Student: What is the target, and where does the antibody Fv meet it?

Tutor: It is 5-carboxymethyl-2-hydroxymuconate Delta-isomerase from Pseudoalteromonas, possibly just one domain. The site is mostly two helical stretches, with an adjoining loop.

Student: The target sequence is MPHFILEHSANLPIETEALVSQVQQFACACGLFDPTSVKTRAVAFEHFQLGDGKQGFIHLQIHMMAGRTLEQKQMLTEGALKLLLAKVGEHFALSVHCYDLLSDIYRKN

The starting design is VH: QVQLVESGAEVKKPGSSVKVSCKASGGTFSRLNFSWVRQAPGRGLEWMGRFLVLQGKTNYAQNFPGRVTITADKSTSTVYMELRSLTSDDTAVYYCARLDLVIGIDVWGQGTMVTVSS VL: AIRMTQSPSTLSASVGDRVTITCRASQTIDEWLAWYQQKPGKAPKLLIYDASNLESGVPSRFSGSGSGTEFTLTISSLQPDDFATYYCQQQYDSTPLTFGQGTRLEIK

This is the structural model for those sequences.
Amino acid sequence: MPHFILEHSANLPIETEALVSQVQQFACACGLFDPTSVKTRAVAFEHFQLGDGKQGFIHLQIHMMAGRTLEQKQMLTEGALKLLLAKVGEHFALSVHCYDLLSDIYRKN
Amino acid sequence: QVQLVESGAEVKKPGSSVKVSCKASGGTFSRLNFSWVRQAPGRGLEWMGRFLVLQGKTNYAQNFPGRVTITADKSTSTVYMELRSLTSDDTAVYYCARLDLVIGIDVWGQGTMVTVSS
Amino acid sequence: AIRMTQSPSTLSASVGDRVTITCRASQTIDEWLAWYQQKPGKAPKLLIYDASNLESGVPSRFSGSGSGTEFTLTISSLQPDDFATYYCQQQYDSTPLTFGQGTRLEIK
């Protein structure tokens, strides 16, 4: 059920399909989700401006059902950040945040 | 900085079981993840299973069906691997290792020799 | 399980040589590949993760490359300390993690 959404500058030093695949595999390996329910996607931004002078950016949103502990959420976002840093390096502005979804208002087929 | 110290060598008879311990130091135990890997003499490396401490989750290799149990004791910062129904094919060095979900297996214990002989 | 195949099984080389060890995966593993060095009687030591990222403290003469199914470990100028067995390992499928059969690097 979790959705991993990569928002990124169009200038990544890695193929976007490869980045999506690696985020998918991290999500499947971290032990917090049923691997068959993980959905990962990316959108590129051709026009952007960054206040810190970085070369580009990746922001990862993780939308998941509520119920994980704060420590589990910290492990998830810290691990995902470490993955992104390994892929594109320190000259990119990198950020990860997860969001709790309420089961009463979430619907899927 | 994380260090893994395994229990001593063991000699076992076929049909018995062995339980190897791995004491972790230099980190916060609940934030560590572990893998067990074995190596038969003169052979390559074989993954046995993992334990994700914070999640409380274990996964086992399919080539040890029902024979492996990985557990932990947080009060002693120790992880255990028990292998049951031993045969001579289980003679190997058994490594505990730290598993980082991005880097992989990056810190190794010294290995525990388990010899299974009749 | 993802099968990892290394070549050559044994490699003889002289100090100062450039050596290359290859690793092939039975399916794409993207860049989720690590290289380990193991000396006799010792635990394996991580050299490279994510196909090309050098682990802290590993000499710069080691490098890794590749993606998908084909990967290489290169030692640009072989040193006496590099005499060891080298293993590749995939972590694209984390259960099970699988290793190549190893490449023994011998000094000629």

How should I read the results?

Tutor: Every structure and every shift in binding is a computed prediction, unconfirmed by measurement. Numbering is sequential along each chain. Binder residues are marked VH or VL, and unmarked ones are the target's. Each trial is compared with the incumbent, the best design so far.

Student: What happens with VH Val102 to Met, in CDR-H3?

Tutor: It is expected to reduce affinity sharply. The valine nestles against Phe26, Lys82 and Leu83, whereas methionine yields no reliable model of the complex. Perhaps the longer side chain does not fit.

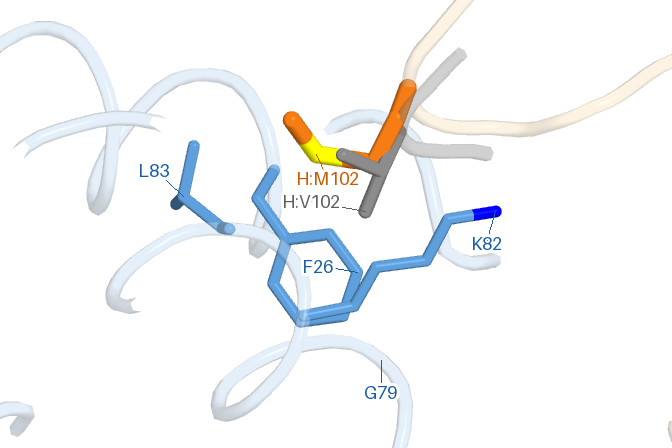
VH Val102 to Met near Phe26, Lys82 and Leu83, with the old side chain gray, the new one orange and target residues blue. The close-ups each come from a single predicted structure, whose polar contacts are dashed; some don't hold up in repeat predictions, and the text doesn't count them.

Student: And VL Tyr92 to Phe, in CDR-L3?

Tutor: Expected affinity is essentially unchanged, so the incumbent stays. Either ring rests against Gln25, suggesting that the hydroxyl adds little.

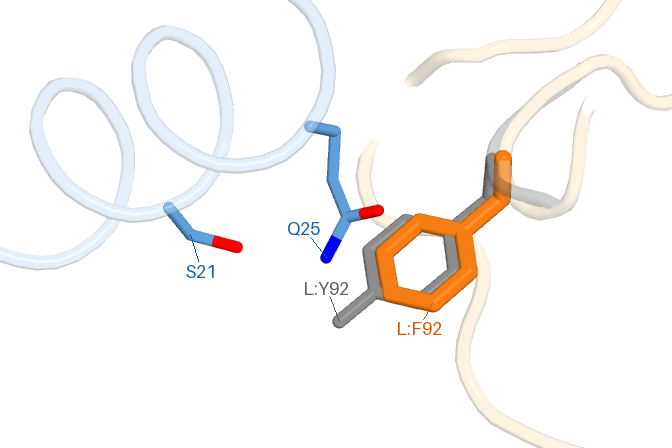
VL Tyr92 to Phe beside Ser21 and Gln25.

Student: How about VH Leu52 to Met with VH Leu54 to Ile, in CDR-H2?

Tutor: The pair is less likely to bind, by the model. VH 52 only grazes the target either way, and VH Ile54 keeps the leucine's contacts with Glu71, Gln72 and Met75. Elsewhere VL Ser94 slips off Ala29, while VH Asp100 settles against Lys82. These shifts offer no clear explanation.

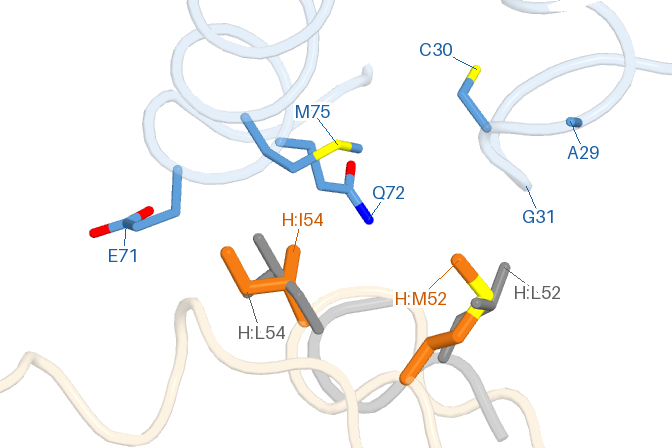
VH Leu54 to Ile and VH Leu52 to Met, with Ala29, Cys30, Glu71, Gln72 and Met75.

Student: Suppose we combine VH Leu52 to His, VL Tyr92 to Trp and VL Ser94 to Asp.

Tutor: That is expected to reduce affinity. VH His52 remains peripheral, and VL Trp92 stays against Gln25, adding a hydrogen bond from its own backbone. VL Asp94 loses the serine's contact with Ala29. A charge may suit that small nonpolar neighbor poorly, but its effect is not isolated.

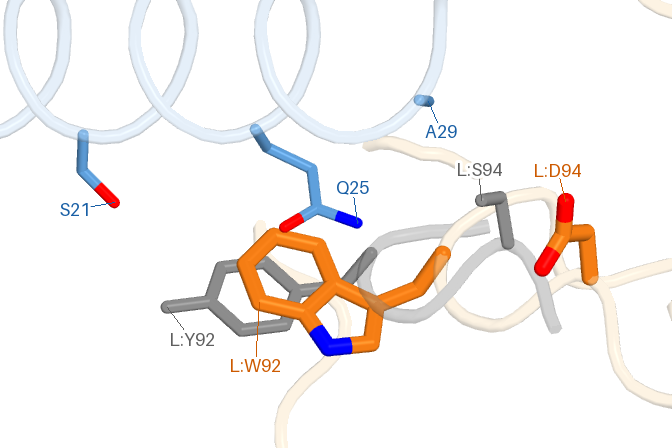
VL Tyr92 to Trp and VL Ser94 to Asp near Gln25 and Ala29.

Student: What of VH Leu54 to Trp with VL Glu31 to Trp, in CDR-L1?

Tutor: By the model, this design is far less likely to bind. The leucine lies against Glu71, Gln72 and Met75, and the glutamate hydrogen-bonds to Gln22. With the tryptophans, no trustworthy arrangement emerges. Either bulky ring might crowd the interface.

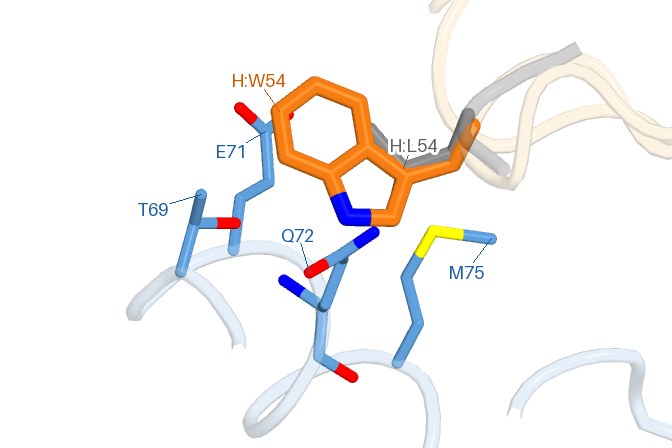
VH Leu54 to Trp near Glu71, Gln72 and Met75.

Student: And VH Lys57 to Arg with VL Tyr92 to His?

Tutor: The design is about as likely to bind as the incumbent, by the model, and is not kept. The arginine, in CDR-H2, retains contact with Gly31 and adds a hydrogen bond to its backbone. The histidine does likewise with Gln25. Exposed hydrogen bonds may merely replace bonds to water.

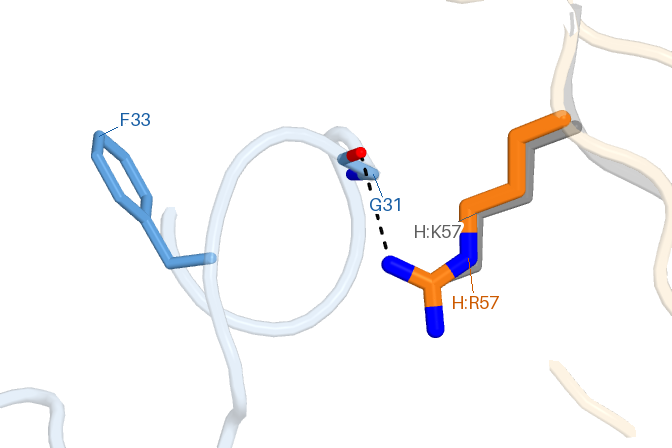
VH Lys57 to Arg beside Gly31 and Phe33.

Student: What does VH Gln55 to Met do, in CDR-H2?

Tutor: This substitution is expected to enhance affinity and is carried forward. Glutamine touches Leu32 and hydrogen-bonds to the Cys30 backbone. Methionine gives up that bond but reaches across Leu32, Gln72 and Met75. Covering this largely nonpolar patch probably outweighs both the lost bond and the loosening of VL Ser94 from Ala29.

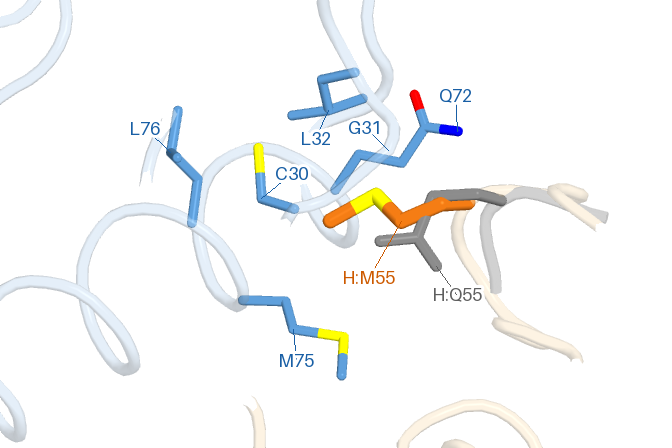
VH Gln55 to Met among Cys30, Leu32, Gln72 and Met75.

Student: How do VL Glu31 to Thr and VL Ser94 to Tyr fare?

Tutor: Together they make a design more likely to bind, by the model, and it becomes the incumbent. Threonine keeps the hydrogen bond to Gln22 and adds another to Lys87. Where serine only brushes Ala29, tyrosine leans on it and bonds to the Cys28 backbone. VH Met55 also gains Gly31, and the VL Tyr92 backbone bonds to Gln25. Either substitution, or both, could be responsible.

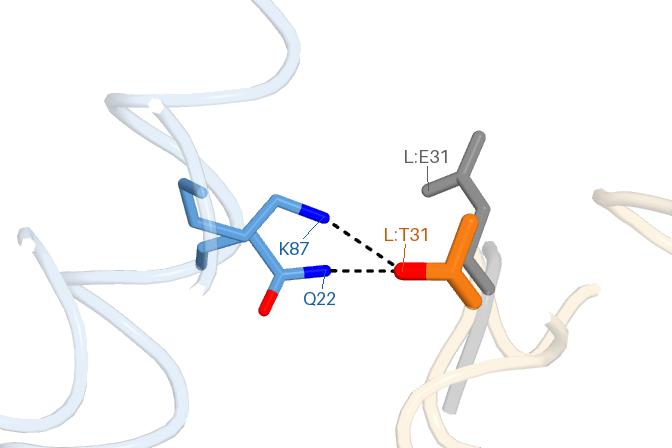
VL Glu31 to Thr with Gln22 and Lys87.

Student: What about VH Arg31 to Met, in CDR-H1, with VH Leu101 to Phe, in CDR-H3?

Tutor: Expect reduced affinity. In the incumbent, the arginine hydrogen-bonds to Gln74 and forms a salt bridge with Glu78; methionine trades these for contact with Met75. Phenylalanine extends the leucine's reach from Phe26 and Cys30 to Ala29 and Met75, but VH Val102 loses Phe26. The added nonpolar contact apparently cannot repay the losses.

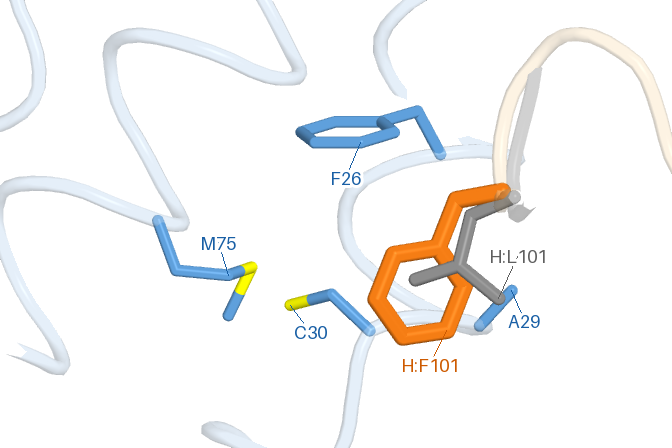
VH Leu101 to Phe among Phe26, Ala29, Cys30 and Met75.

Student: And VH Leu101 to Asp with VL Asp50 to Tyr, in CDR-L2?

Tutor: The pair is much less likely to bind, by the model. VH Asp101 loses Cys30 and sets a charge against Phe26. VL Tyr50 lies along Leu83, Ala86 and Lys87 but forfeits the salt bridge to Lys87, and VL Trp32 leaves Gln22. Both the misplaced charge and the missing bridge are plausible costs.

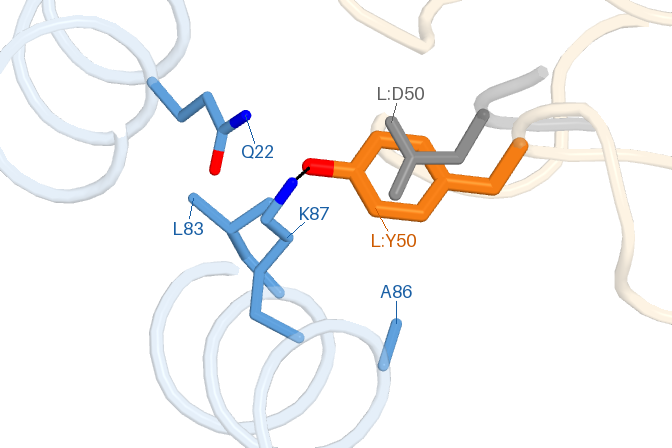
VL Asp50 to Tyr near Leu83, Ala86 and Lys87.

Student: What follows from VH Leu32 to Ile, VH Ile103 to Tyr and VL Asp30 to Glu?

Tutor: They are expected to enhance affinity, and all join the incumbent. VH 32 makes no lasting target contact either way. VH Tyr103 meets Lys82, which the isoleucine no longer holds, and VH Asp100 draws against that lysine too. In CDR-L1, the longer glutamate hydrogen-bonds to Ser21 and Gln22, which aspartate only skims. Better reach may explain the gain, although VH Val102 loses Phe26, VL Thr31 its bond to Gln22, and VL Tyr94 its bond to Cys28.

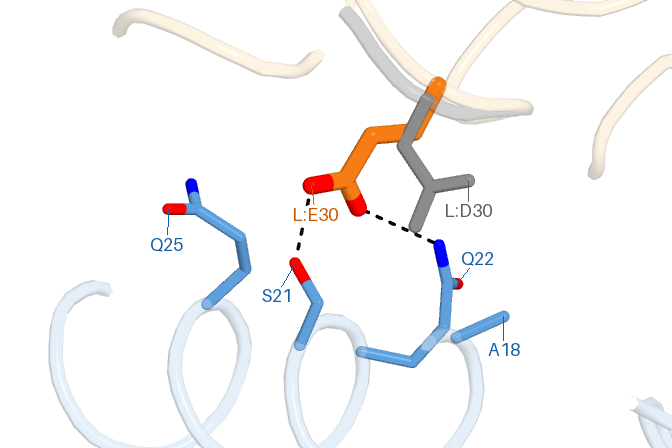
VL Asp30 to Glu beside Ser21 and Gln22.

Student: How about VH Met55 to Ala with VL Trp32 to Ser?

Tutor: By the model, that leaves the design less likely to bind. Alanine keeps Gly31 but cannot reach Leu32, Gln72 or Met75. Serine offers a hydrogen bond to Gln25 in place of tryptophan's broad contact with Gln22, Gln25 and Leu83. VH Asp100 and VL Tyr92 also loosen. Shrinking both side chains probably leaves too much surface uncovered.

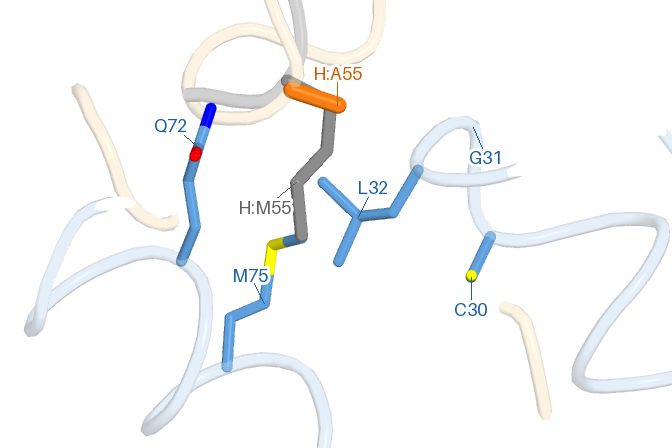
VH Met55 to Ala with Gly31, Leu32, Gln72 and Met75.

Student: What if we take VH Met55 to Glu, VL Glu30 to Asp and VL Asn53 to Lys?

Tutor: A large reduction in affinity is expected. VH Glu55 hydrogen-bonds to Gln72 but loses Met75 and puts a charge beside Leu32. VL Asp30 keeps Ser21 but misses Gln22, while VL 53 bonds to the Ala86 backbone either way. VH Ser30 and VH Arg31 gain Glu71, and VH Leu54 loses its backbone bond to Gln72. Charge on the nonpolar patch is a reasonable suspect, though untested alone.

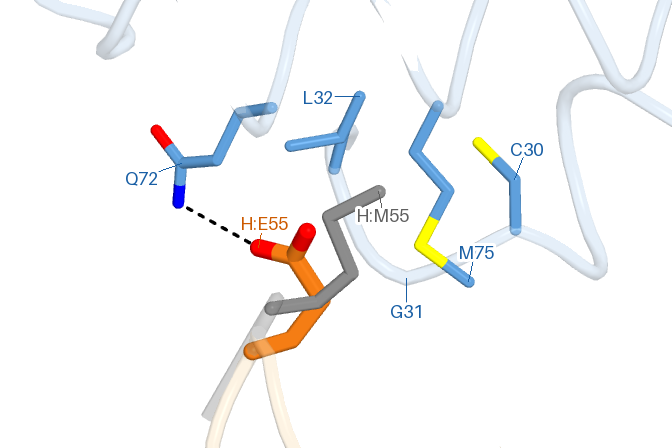
VH Met55 to Glu near Gly31, Leu32, Gln72 and Met75.

Student: And VH Asn33 to Gly, in CDR-H1?

Tutor: That makes it far less likely to bind, by the model. Asparagine only brushes Met75, glycine makes no stable contact, and VH Val102 even regains Phe26. The contacts do not explain so large a drop. The asparagine may support the surrounding loops, which flexible glycine would do poorly.

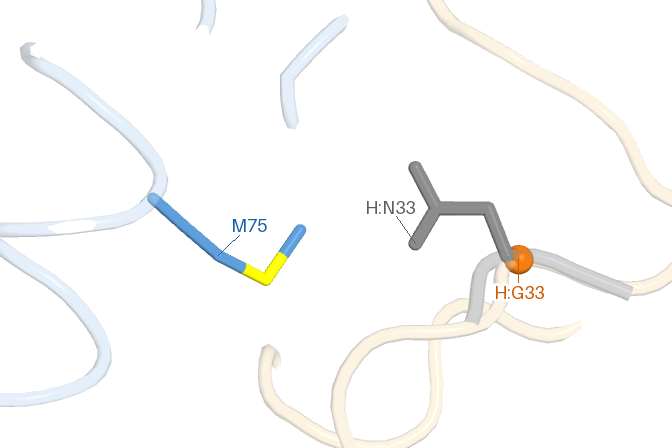
VH Asn33 to Gly near Met75.

Student: What about VH Arg50 to Ile, VH Val102 to Glu and VL Tyr92 to Phe?

Tutor: This combination is expected to reduce affinity greatly. Isoleucine loses the arginine's hydrogen bond to the Ala29 backbone. Glutamate adds Phe26 and Gly79 to the valine's contacts with Lys82 and Leu83, but brings charge into mostly nonpolar surroundings. VH Leu101 loses Phe26 and VH Asp100 loosens from Lys82, though VH Tyr103 bonds to that lysine's backbone. VL Phe92 preserves its contacts and was neutral alone, so the VH substitutions are likelier causes.

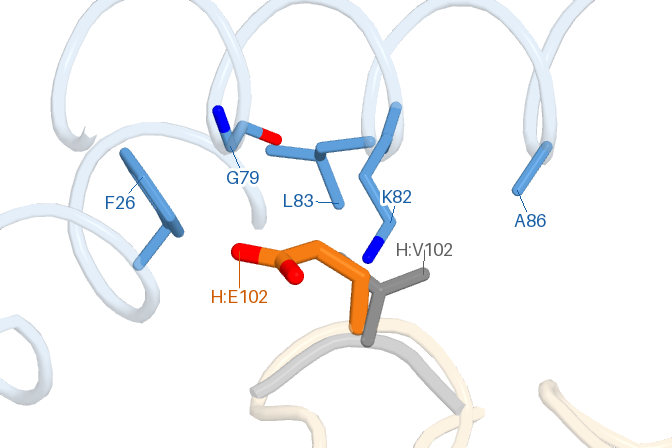
VH Val102 to Glu among Phe26, Gly79, Lys82 and Leu83.

Student: And VL Gln91 to Leu with VL Leu97 to Tyr, in CDR-L3?

Tutor: By the model, the pair is more likely to bind, and both are kept. Neither original residue holds the target. VL Leu91 does not either, and VL Tyr97 merely grazes Ala29. However, VL Trp32 now reaches Phe26, so the benefit may come indirectly, through repositioned neighbors.

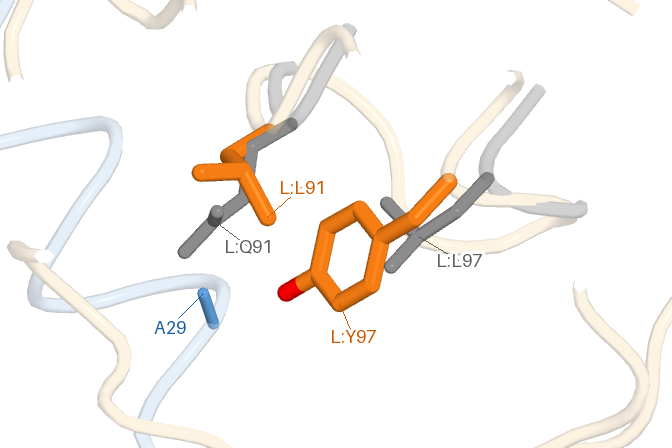
VL Leu97 to Tyr and VL Gln91 to Leu, with Ala29.

Student: Which design is best overall?

Tutor: That one, which is far more likely to bind than the start, by the model, and has a confidently predicted interface. It carries VH Ile32, Met55 and Tyr103, and VL Glu30, Thr31, Leu91, Tyr94 and Tyr97.

Its sequence is VH: QVQLVESGAEVKKPGSSVKVSCKASGGTFSRINFSWVRQAPGRGLEWMGRFLVLMGKTNYAQNFPGRVTITADKSTSTVYMELRSLTSDDTAVYYCARLDLVYGIDVWGQGTMVTVSS VL: AIRMTQSPSTLSASVGDRVTITCRASQTIETWLAWYQQKPGKAPKLLIYDASNLESGVPSRFSGSGSGTEFTLTISSLQPDDFATYYCQQLYDYTPYTFGQGTRLEIK

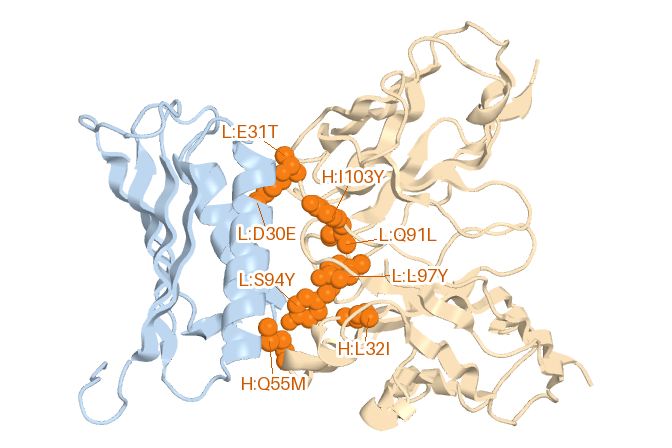
The final complex, with the target pale blue, the binder pale orange and side chains that differ from the start as orange spheres.

Student: So what does this target want from a binder?

Tutor: The predictions favor a nonpolar center: VH Leu101 and VH Val102 against Phe26, VL Trp32 spanning Gln22 to Phe26 and Leu83, and VH Leu54 and VH Met55 covering Met75. That methionine is the only gain isolated to a single substitution. Rings suit VH 103 by Lys82 and VL 94 by Ala29, while VL 92 accepts tyrosine, phenylalanine or apparently histidine.

Around this center, they favor matched charges: VH Arg31 with Glu78, VH Asp100 with Lys82 and VL Asp50 with Lys87. Hydrogen bonds come from VH Arg50 to Ala29, VL Glu30 to Ser21 and VL Thr31 to Gln22 and Lys87. VH Asn33 is worth keeping, and VL Leu91 with VL Tyr97 helps despite little direct contact.

They disfavor methionine at VH 102 and glycine at VH 33. With less certainty, because the substitutions came in groups, they also argue against acidic side chains at VH 55, 101 or 102, tryptophans at VH 54 and VL 31, shrinking VH Met55 and VL Trp32, and trading salt bridges for extra nonpolar contact.